User: The target is an ImmA/IrrE family metallo-endopeptidase from Clostridium.

Target sequence: MLNHINILGINYKIKYLNDLIERENLYGEIDYHKQTIRIDESMRRDRKVRTLIHEILHGIMESLGYNDINCDEEKIQNISNALYLLLENNPKLLSLFSLR

Starting binder: MEDAYRRFTRADIEIFARLLEEFFEVLRRSPSPEEALRNTRFYEEVQRRVGFPEEEGLAFVEAYIELSRILRRLSN

The predicted pose of the binder on its target:
């Protein structure tokens, strides 16, 4: 699984932790100050990926200043689900989004 | 995929993919993503088919661009 990622120039370390759900009632978390993403290790791989995309989206929204959206977990979940479905069902789209 | 998170049909995804392709064709000729968005009906079509309010549609497009960059870097 991925262990670090750069989001809009900010480097995040990704940690996979046992018992994150059990101890803290969290599937995943992003910490903008520490620049860390924490993901519960016990989840199935597809759930880990979905959770990771959810936290990455928080990172993107934070850096772009979409604060109202970023504070609304229902909106974040809806957008992240749409992102996952597009990437899963239309892999050719990745090549179209290569804007460097 | 969980039922609570299942908002799109395959047809919706295919239409959305085509709209994004059209958007990126306009983007190549535009000075900025904001200009490209103003010169296409992308927001209206995304709202109509996916149900995002206008501000969420813009946020979605910008998130998709960055996520795509991230995934491309990881593929190399």
């Amino acid at each position: 699984m991925l262990n670090h990622i750069n989001i809009l120039g900010i480097n995040y370390k990704i940690k996979y932790l046992n018992d994150l759900i059990e101890r803290e009632n969290l599937y995943g978390e992003i910490d903008y100050h520490k620049q860390t993403i924490r993901i519960d290790e016990s989840m199935r791989r597809d759930r880990k990926v979905r959770t990771l995309i959810h936290e990455i989206l928080h990172g993107i929204m934070e850096s772009l200043g979409y604060n109202d959206i970023n504070c609304d977990e229902e909106k974040i979940q809806n957008i992240s689900n749409a992102l996952y479905l597009l990437l899963e069902n239309n892999p050719k789209l990745l090549s179209l989004f290569s804007l460097r | 995929m969980e039922d609570a998170y299942r908002r799109f049909t395959r047809a919706d995804i295919e239409i959305f993919a085509r709209l994004l392709e059209e958007f990126f064709e306009v983007l190549r000729r535009s000075p900025s993503p904001e200009e490209a968005l103003r010169n296409t009906r992308f927001y209206e079509e995304v709202q109509r088919r996916v149900g995002f309010p206008e501000e969420e549609g813009l946020a979605f497009v910008e998130a998709y661009i960055e996520l795509s960059r991230i995934l491309r870097r990881l593929s190399n």

All structures and outcomes here are computed predictions, untested by experiment.

If F24A were the only change to the starting binder, would binding stay the same?

Reply: No, it is predicted to increase, making this the best design so far. Phe24, in the binder's first helix, has no steady target contact, and alanine only grazes target Leu96. Elsewhere, binder Phe8 gains a backbone hydrogen bond to target Asn78, Ile13 meets target Ala82, and Arg18 hydrogen-bonds to target Asn90. Removing the ring may let the binder settle more closely.

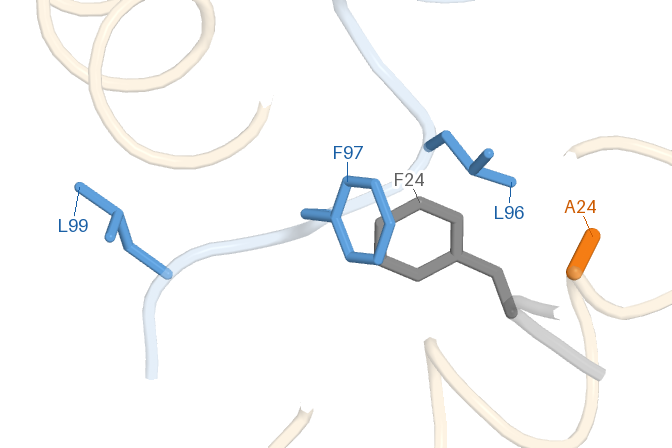
F24A near target Leu96, Phe97 and Leu99, with the old side chain gray, the new one orange and target residues blue. Dashes in these pictures mark polar contacts in a single prediction; the description keeps to bonds found in a majority of the models.

User: How do F8D and I70V together affect recognition of the target?

Reply: Predicted recognition suffers greatly, and no reliable binding arrangement emerges. The binder's loop residue Phe8 had rested against target Asn78, Ile79 and Ala82, and Ile70, in its fourth helix, against target Ile5 and Ile7. Putting a charge on a largely greasy patch is the likelier problem, though the pair cannot be separated.

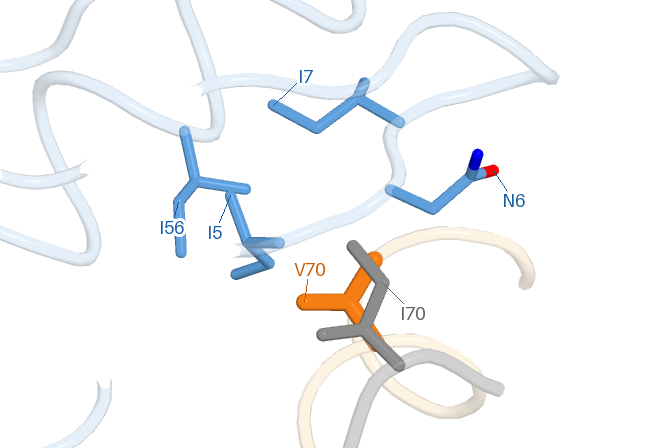
I70V beside target Ile5, Asn6, Ile7 and Ile56.

User: Is the E56W variant a poorer binder than the best design so far?

Reply: No, it is predicted to be about equivalent, and is not kept. Glu56, in the fourth helix, forms a salt bridge with target Lys75. Tryptophan gives that up but lies against both Lys75 and target Ile79, perhaps an even trade.

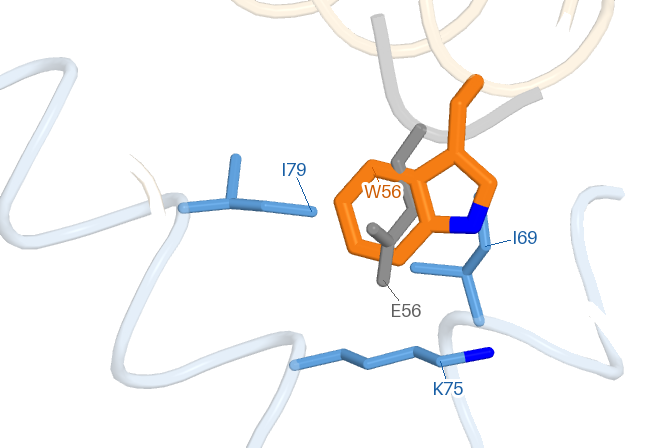
E56W with target Ile69, Lys75 and Ile79.

User: Would combining F8Y, E66L, S68L and L74W impair recognition?

Reply: Yes, severely in the prediction, which cannot place the binder with confidence. Besides the Phe8 contacts, this puts at risk Glu66's hydrogen bond to the backbone of target Leu8 and Leu74's packing against target Leu2. Ser68 had only brushed target Leu94. The added bulk may crowd the interface, but no single substitution can be blamed.

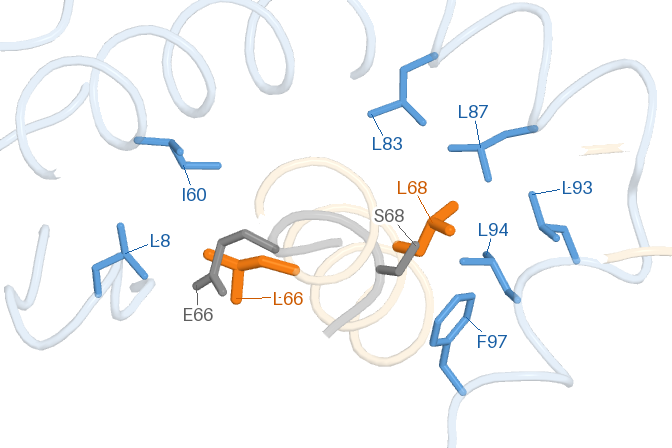
E66L and S68L among target Leu8, Ile60, Leu83, Leu87, Leu93, Leu94 and Phe97.

User: Does I70S raise, lower or preserve binding?

Reply: It raises predicted binding and is carried forward. Binder Ile70 lay against Ile5 and Ile7 on a target strand. Serine keeps the Ile5 contact and hydrogen-bonds to the backbone of target Asn6. A small hydroxyl group plausibly suits this exposed backbone, even though binder Arg18 and Glu66 lose their hydrogen bonds to the target.

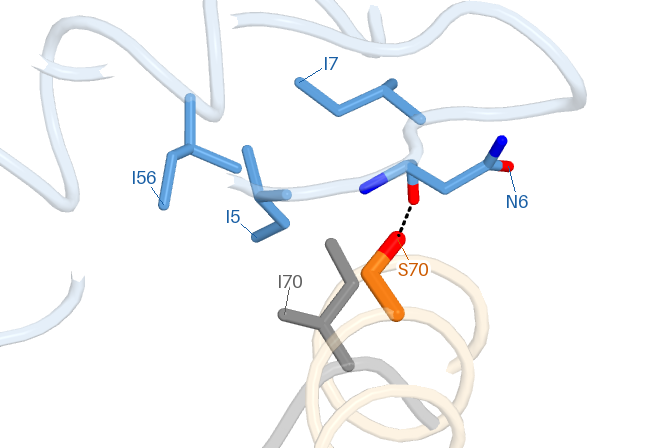
I70S beside target Ile5, Asn6, Ile7 and Ile56.

User: Quick check on E55P: gain, loss or wash?

Reply: A predicted wash, so Glu55 stays. It touches target Tyr66 and Ile69, while proline retains only Ile69. Proline is often tolerated near the start of a helix, which may explain the lack of a penalty.

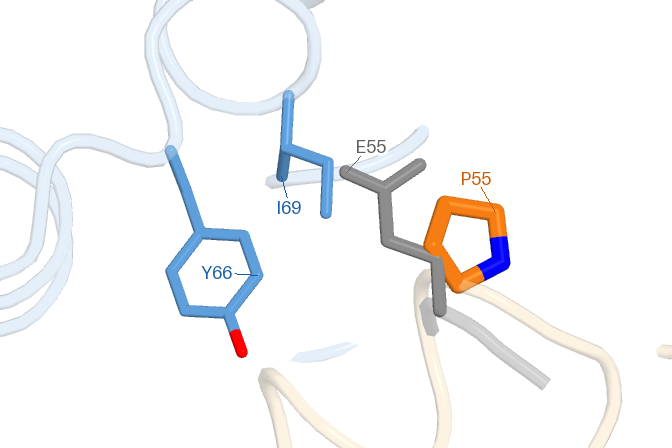
E55P near target Tyr66 and Ile69.

User: If D3N, L27I, L67Y and L74V were the only differences from the best design so far, would binding hold?

Reply: No, it is predicted to fall sharply, leaving no dependable model of the complex. Binder Asp3 had no steady contact, but Leu27 met target Phe97, Leu67 met target Ile56 and Leu87, and Leu74 met target Leu2, His4 and Ile5. A large, polar-tipped tyrosine at position 67 is a plausible culprit, though it is not isolated.

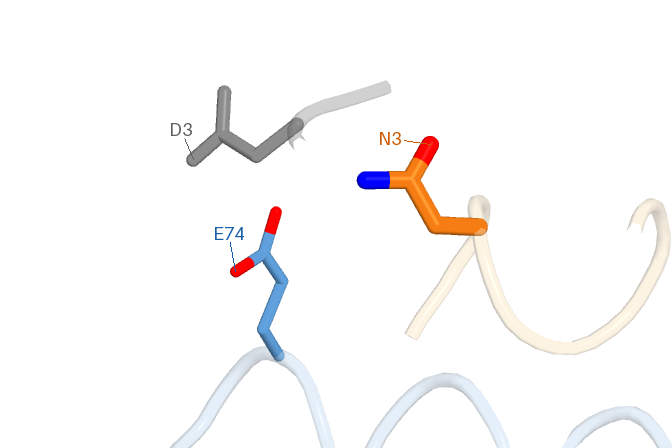
D3N near target Glu74, with the variant laid onto the earlier design's pose.

User: What do R38K and E66I together do to recognition?

Reply: It suffers in the prediction, so the pair is dropped. Binder position 38, in the second helix, has no steady contact either way. Ile66 keeps glutamate's contacts with target Leu8 and Ile60 and adds Leu64. However, the binder shifts, and its Tyr64 loses target Leu87 and Leu93, including a backbone hydrogen bond. That may outweigh the local gain.

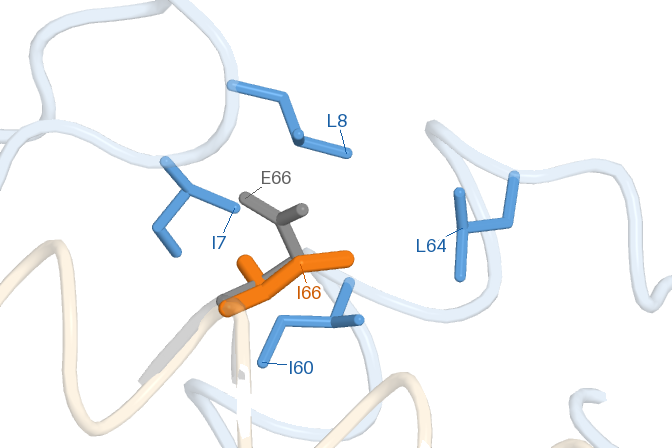
E66I with target Ile7, Leu8, Ile60 and Leu64.

User: Is the variant with Y64L and R73M a poorer binder?

Reply: Yes, it is predicted to be far poorer. Binder Tyr64 spans target Leu86, Leu87, Leu93 and Phe97 and hydrogen-bonds to the Leu93 backbone. Leucine reaches only target Leu83 and Leu86, and the binder moves. Met73 rests on target Asn6, which arginine merely skimmed. Losing the tyrosine's reach and hydroxyl seems the likelier cause.

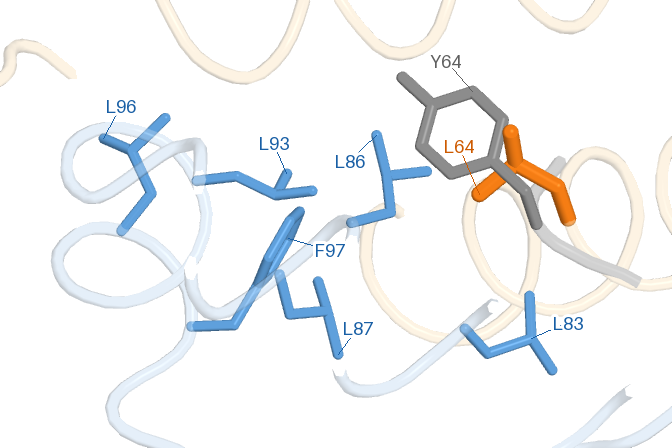
Y64L among target Leu83, Leu86, Leu87, Leu93, Leu96 and Phe97.

User: Suppose I say E56Q would impair recognition. True?

Reply: Not true; predicted recognition stays about level, and Glu56 is retained. Glutamine loses the salt bridge to target Lys75 and makes no steady contact. Together with the tryptophan result, this suggests the charge pair is dispensable.

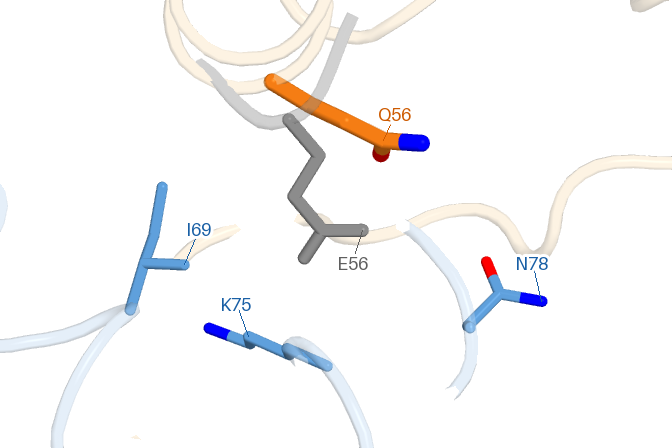
E56Q near target Ile69, Lys75 and Asn78.

User: Do A59I and E66I together raise, lower or preserve binding?

Reply: They raise it in the prediction, giving a new best design so far. In the fourth helix, Ala59 touched target Met61 and Tyr66, whereas isoleucine reaches Met61, Ile69 and Ile79. Ile66 again adds target Leu64, and the binder repositions, with its Phe16 and Leu20 meeting target Leu86. Since E66I fared worse alongside R38K, filling the hydrophobic space at position 59 may be the difference, although A59I is not seen alone.

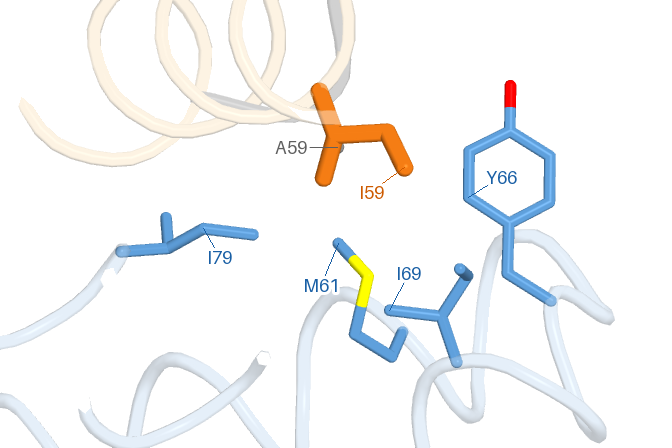
A59I with target Met61, Tyr66, Ile69 and Ile79.

User: And S68V: gain, loss or wash?

Reply: A wash by prediction, and it is not kept. Binder Ser68 has no steady contact here, while valine nestles against target Leu87, Leu94 and Phe97. Binder Phe16 and Leu20 lose target Leu86, however, which may offset the new packing.

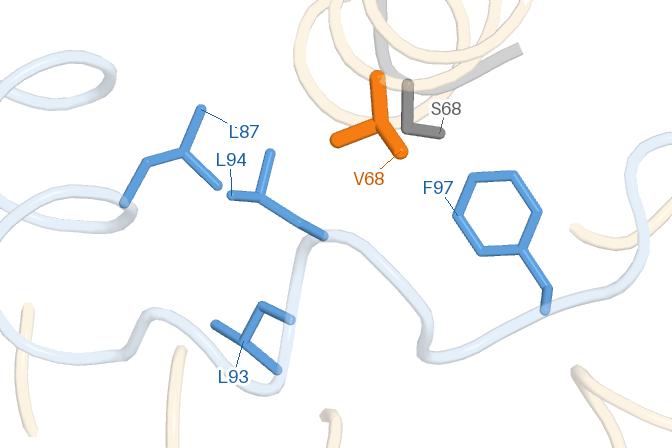
S68V with target Leu87, Leu93, Leu94 and Phe97.

User: With Y5F as the only change, would binding stay the same?

Reply: No, it is predicted to decrease, so the variant is set aside. Tyr5, in the binder's opening loop, has no steady contact in this design. Phenylalanine reaches target Ile79, but binder Glu56 loses target Ile79 and Lys75, and Glu55 loses its salt bridge to Lys75. The ring may displace about as much as it adds, so the contacts only partly explain the drop.

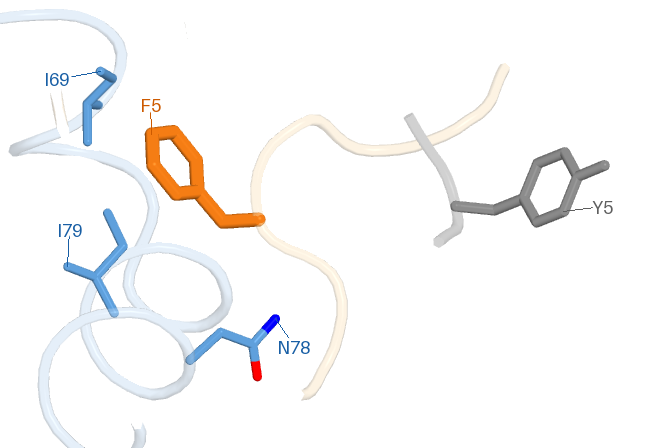
Y5F near target Ile69, Asn78 and Ile79, with the old binder laid onto the new pose.

User: Can you help me understand how F60Y affects recognition?

Reply: It suffers badly in the prediction. Phe60, in the fourth helix, sits against target Ile79, Ala82 and Leu83. Tyrosine loses Leu83, as does binder Tyr64. This hydrophobic site probably offers the added hydroxyl neither room nor a hydrogen-bonding partner.

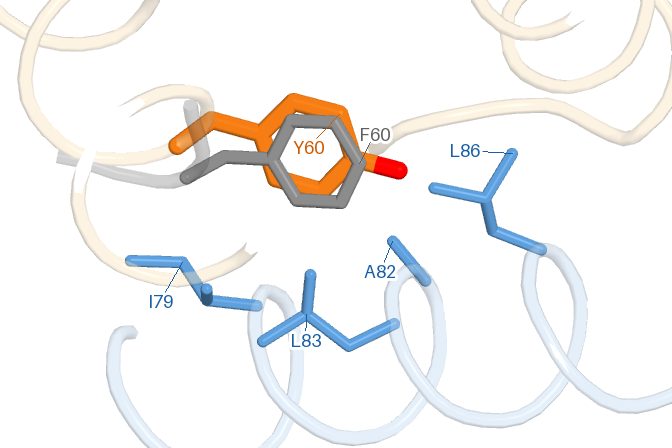
F60Y against target Ile79, Ala82, Leu83 and Leu86.

User: Is the variant with A4S, Y5F, E62R and R72L a poorer binder than the best design so far?

Reply: No, it is predicted to bind better, and all four substitutions are kept. The binder shifts, and Phe5 now lies against target Ile69, Lys75 and Ile79, with a backbone hydrogen bond to Asn78. Leu72 meets target Leu94 and Ser98, where arginine had no steady contact. Arg62 preserves glutamate's hydrogen bond to target Tyr66 and contact with target Leu64, while Ser4 just grazes Lys75. Y5F alone was unfavorable, so any benefit from it presumably depends on its companions.

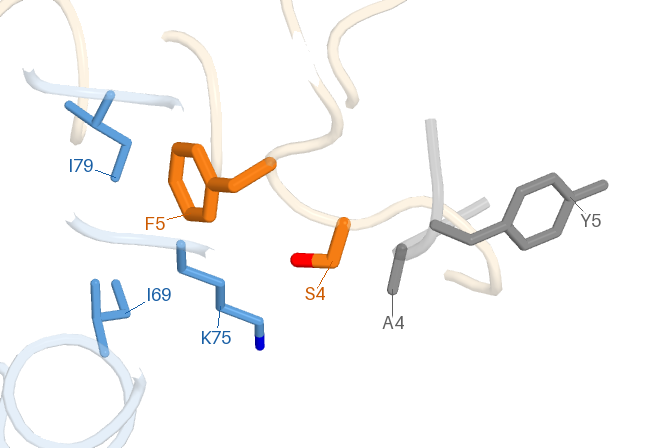
Y5F and A4S near target Ile69, Lys75 and Ile79, with the old binder laid onto the new pose.

User: L67Q would impair recognition. True?

Reply: True, and the predicted loss is large, with no trustworthy placement of the binder. Its Leu67 fits among target Ile56, Leu83 and Leu87, where a polar amide would probably be buried without partners. The earlier variant containing Tyr67 is consistent with a need for a snug, nonpolar side chain.

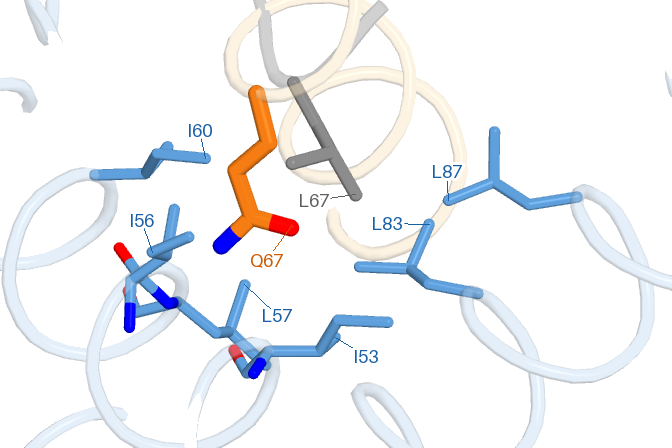
L67Q among target Ile53, Ile56, Leu57, Ile60, Leu83 and Leu87, with the variant laid onto the earlier design's pose.

User: Which design is best overall?

Reply: The one carrying A4S, Y5F, F24A, A59I, E62R, E66I, I70S and R72L. It is predicted to bind far better than the start, with a confidently modelled interface.

Final binder: MEDSFRRFTRADIEIFARLLEEFAEVLRRSPSPEEALRNTRFYEEVQRRVGFPEEEGLIFVRAYIILSRSLLRLSN

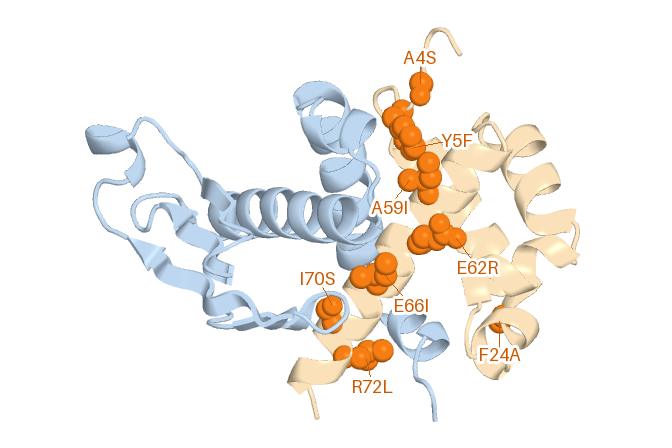
The whole final complex, with the target pale blue, the binder pale orange and side chains that differ from the start as orange spheres.

User: What does this target want from a binder?

Reply: The predictions favor a hydrophobic fourth helix laid against the target's helices. The clearest requirements are phenylalanine at binder position 60, against target Ile79, Ala82, Leu83 and Leu86, and leucine at 67, against target Ile56, Leu83 and Leu87. A small hydrogen-bonding serine is favored at 70, beside the target strand, and alanine over phenylalanine at 24.

Less certainly, because they changed only in combinations, the predictions favor binder Tyr64 reaching target Leu93 and Phe97, Phe8 on target Ala82, and nonpolar side chains at 59, 66 and 72. Phe5 appears in a better design only alongside other changes. Positions 55, 56 and 68 tolerate the substitutions tried, without gain. The main things to avoid are polar groups in the hydrophobic center, even a single hydroxyl, and extra packing that costs contacts elsewhere.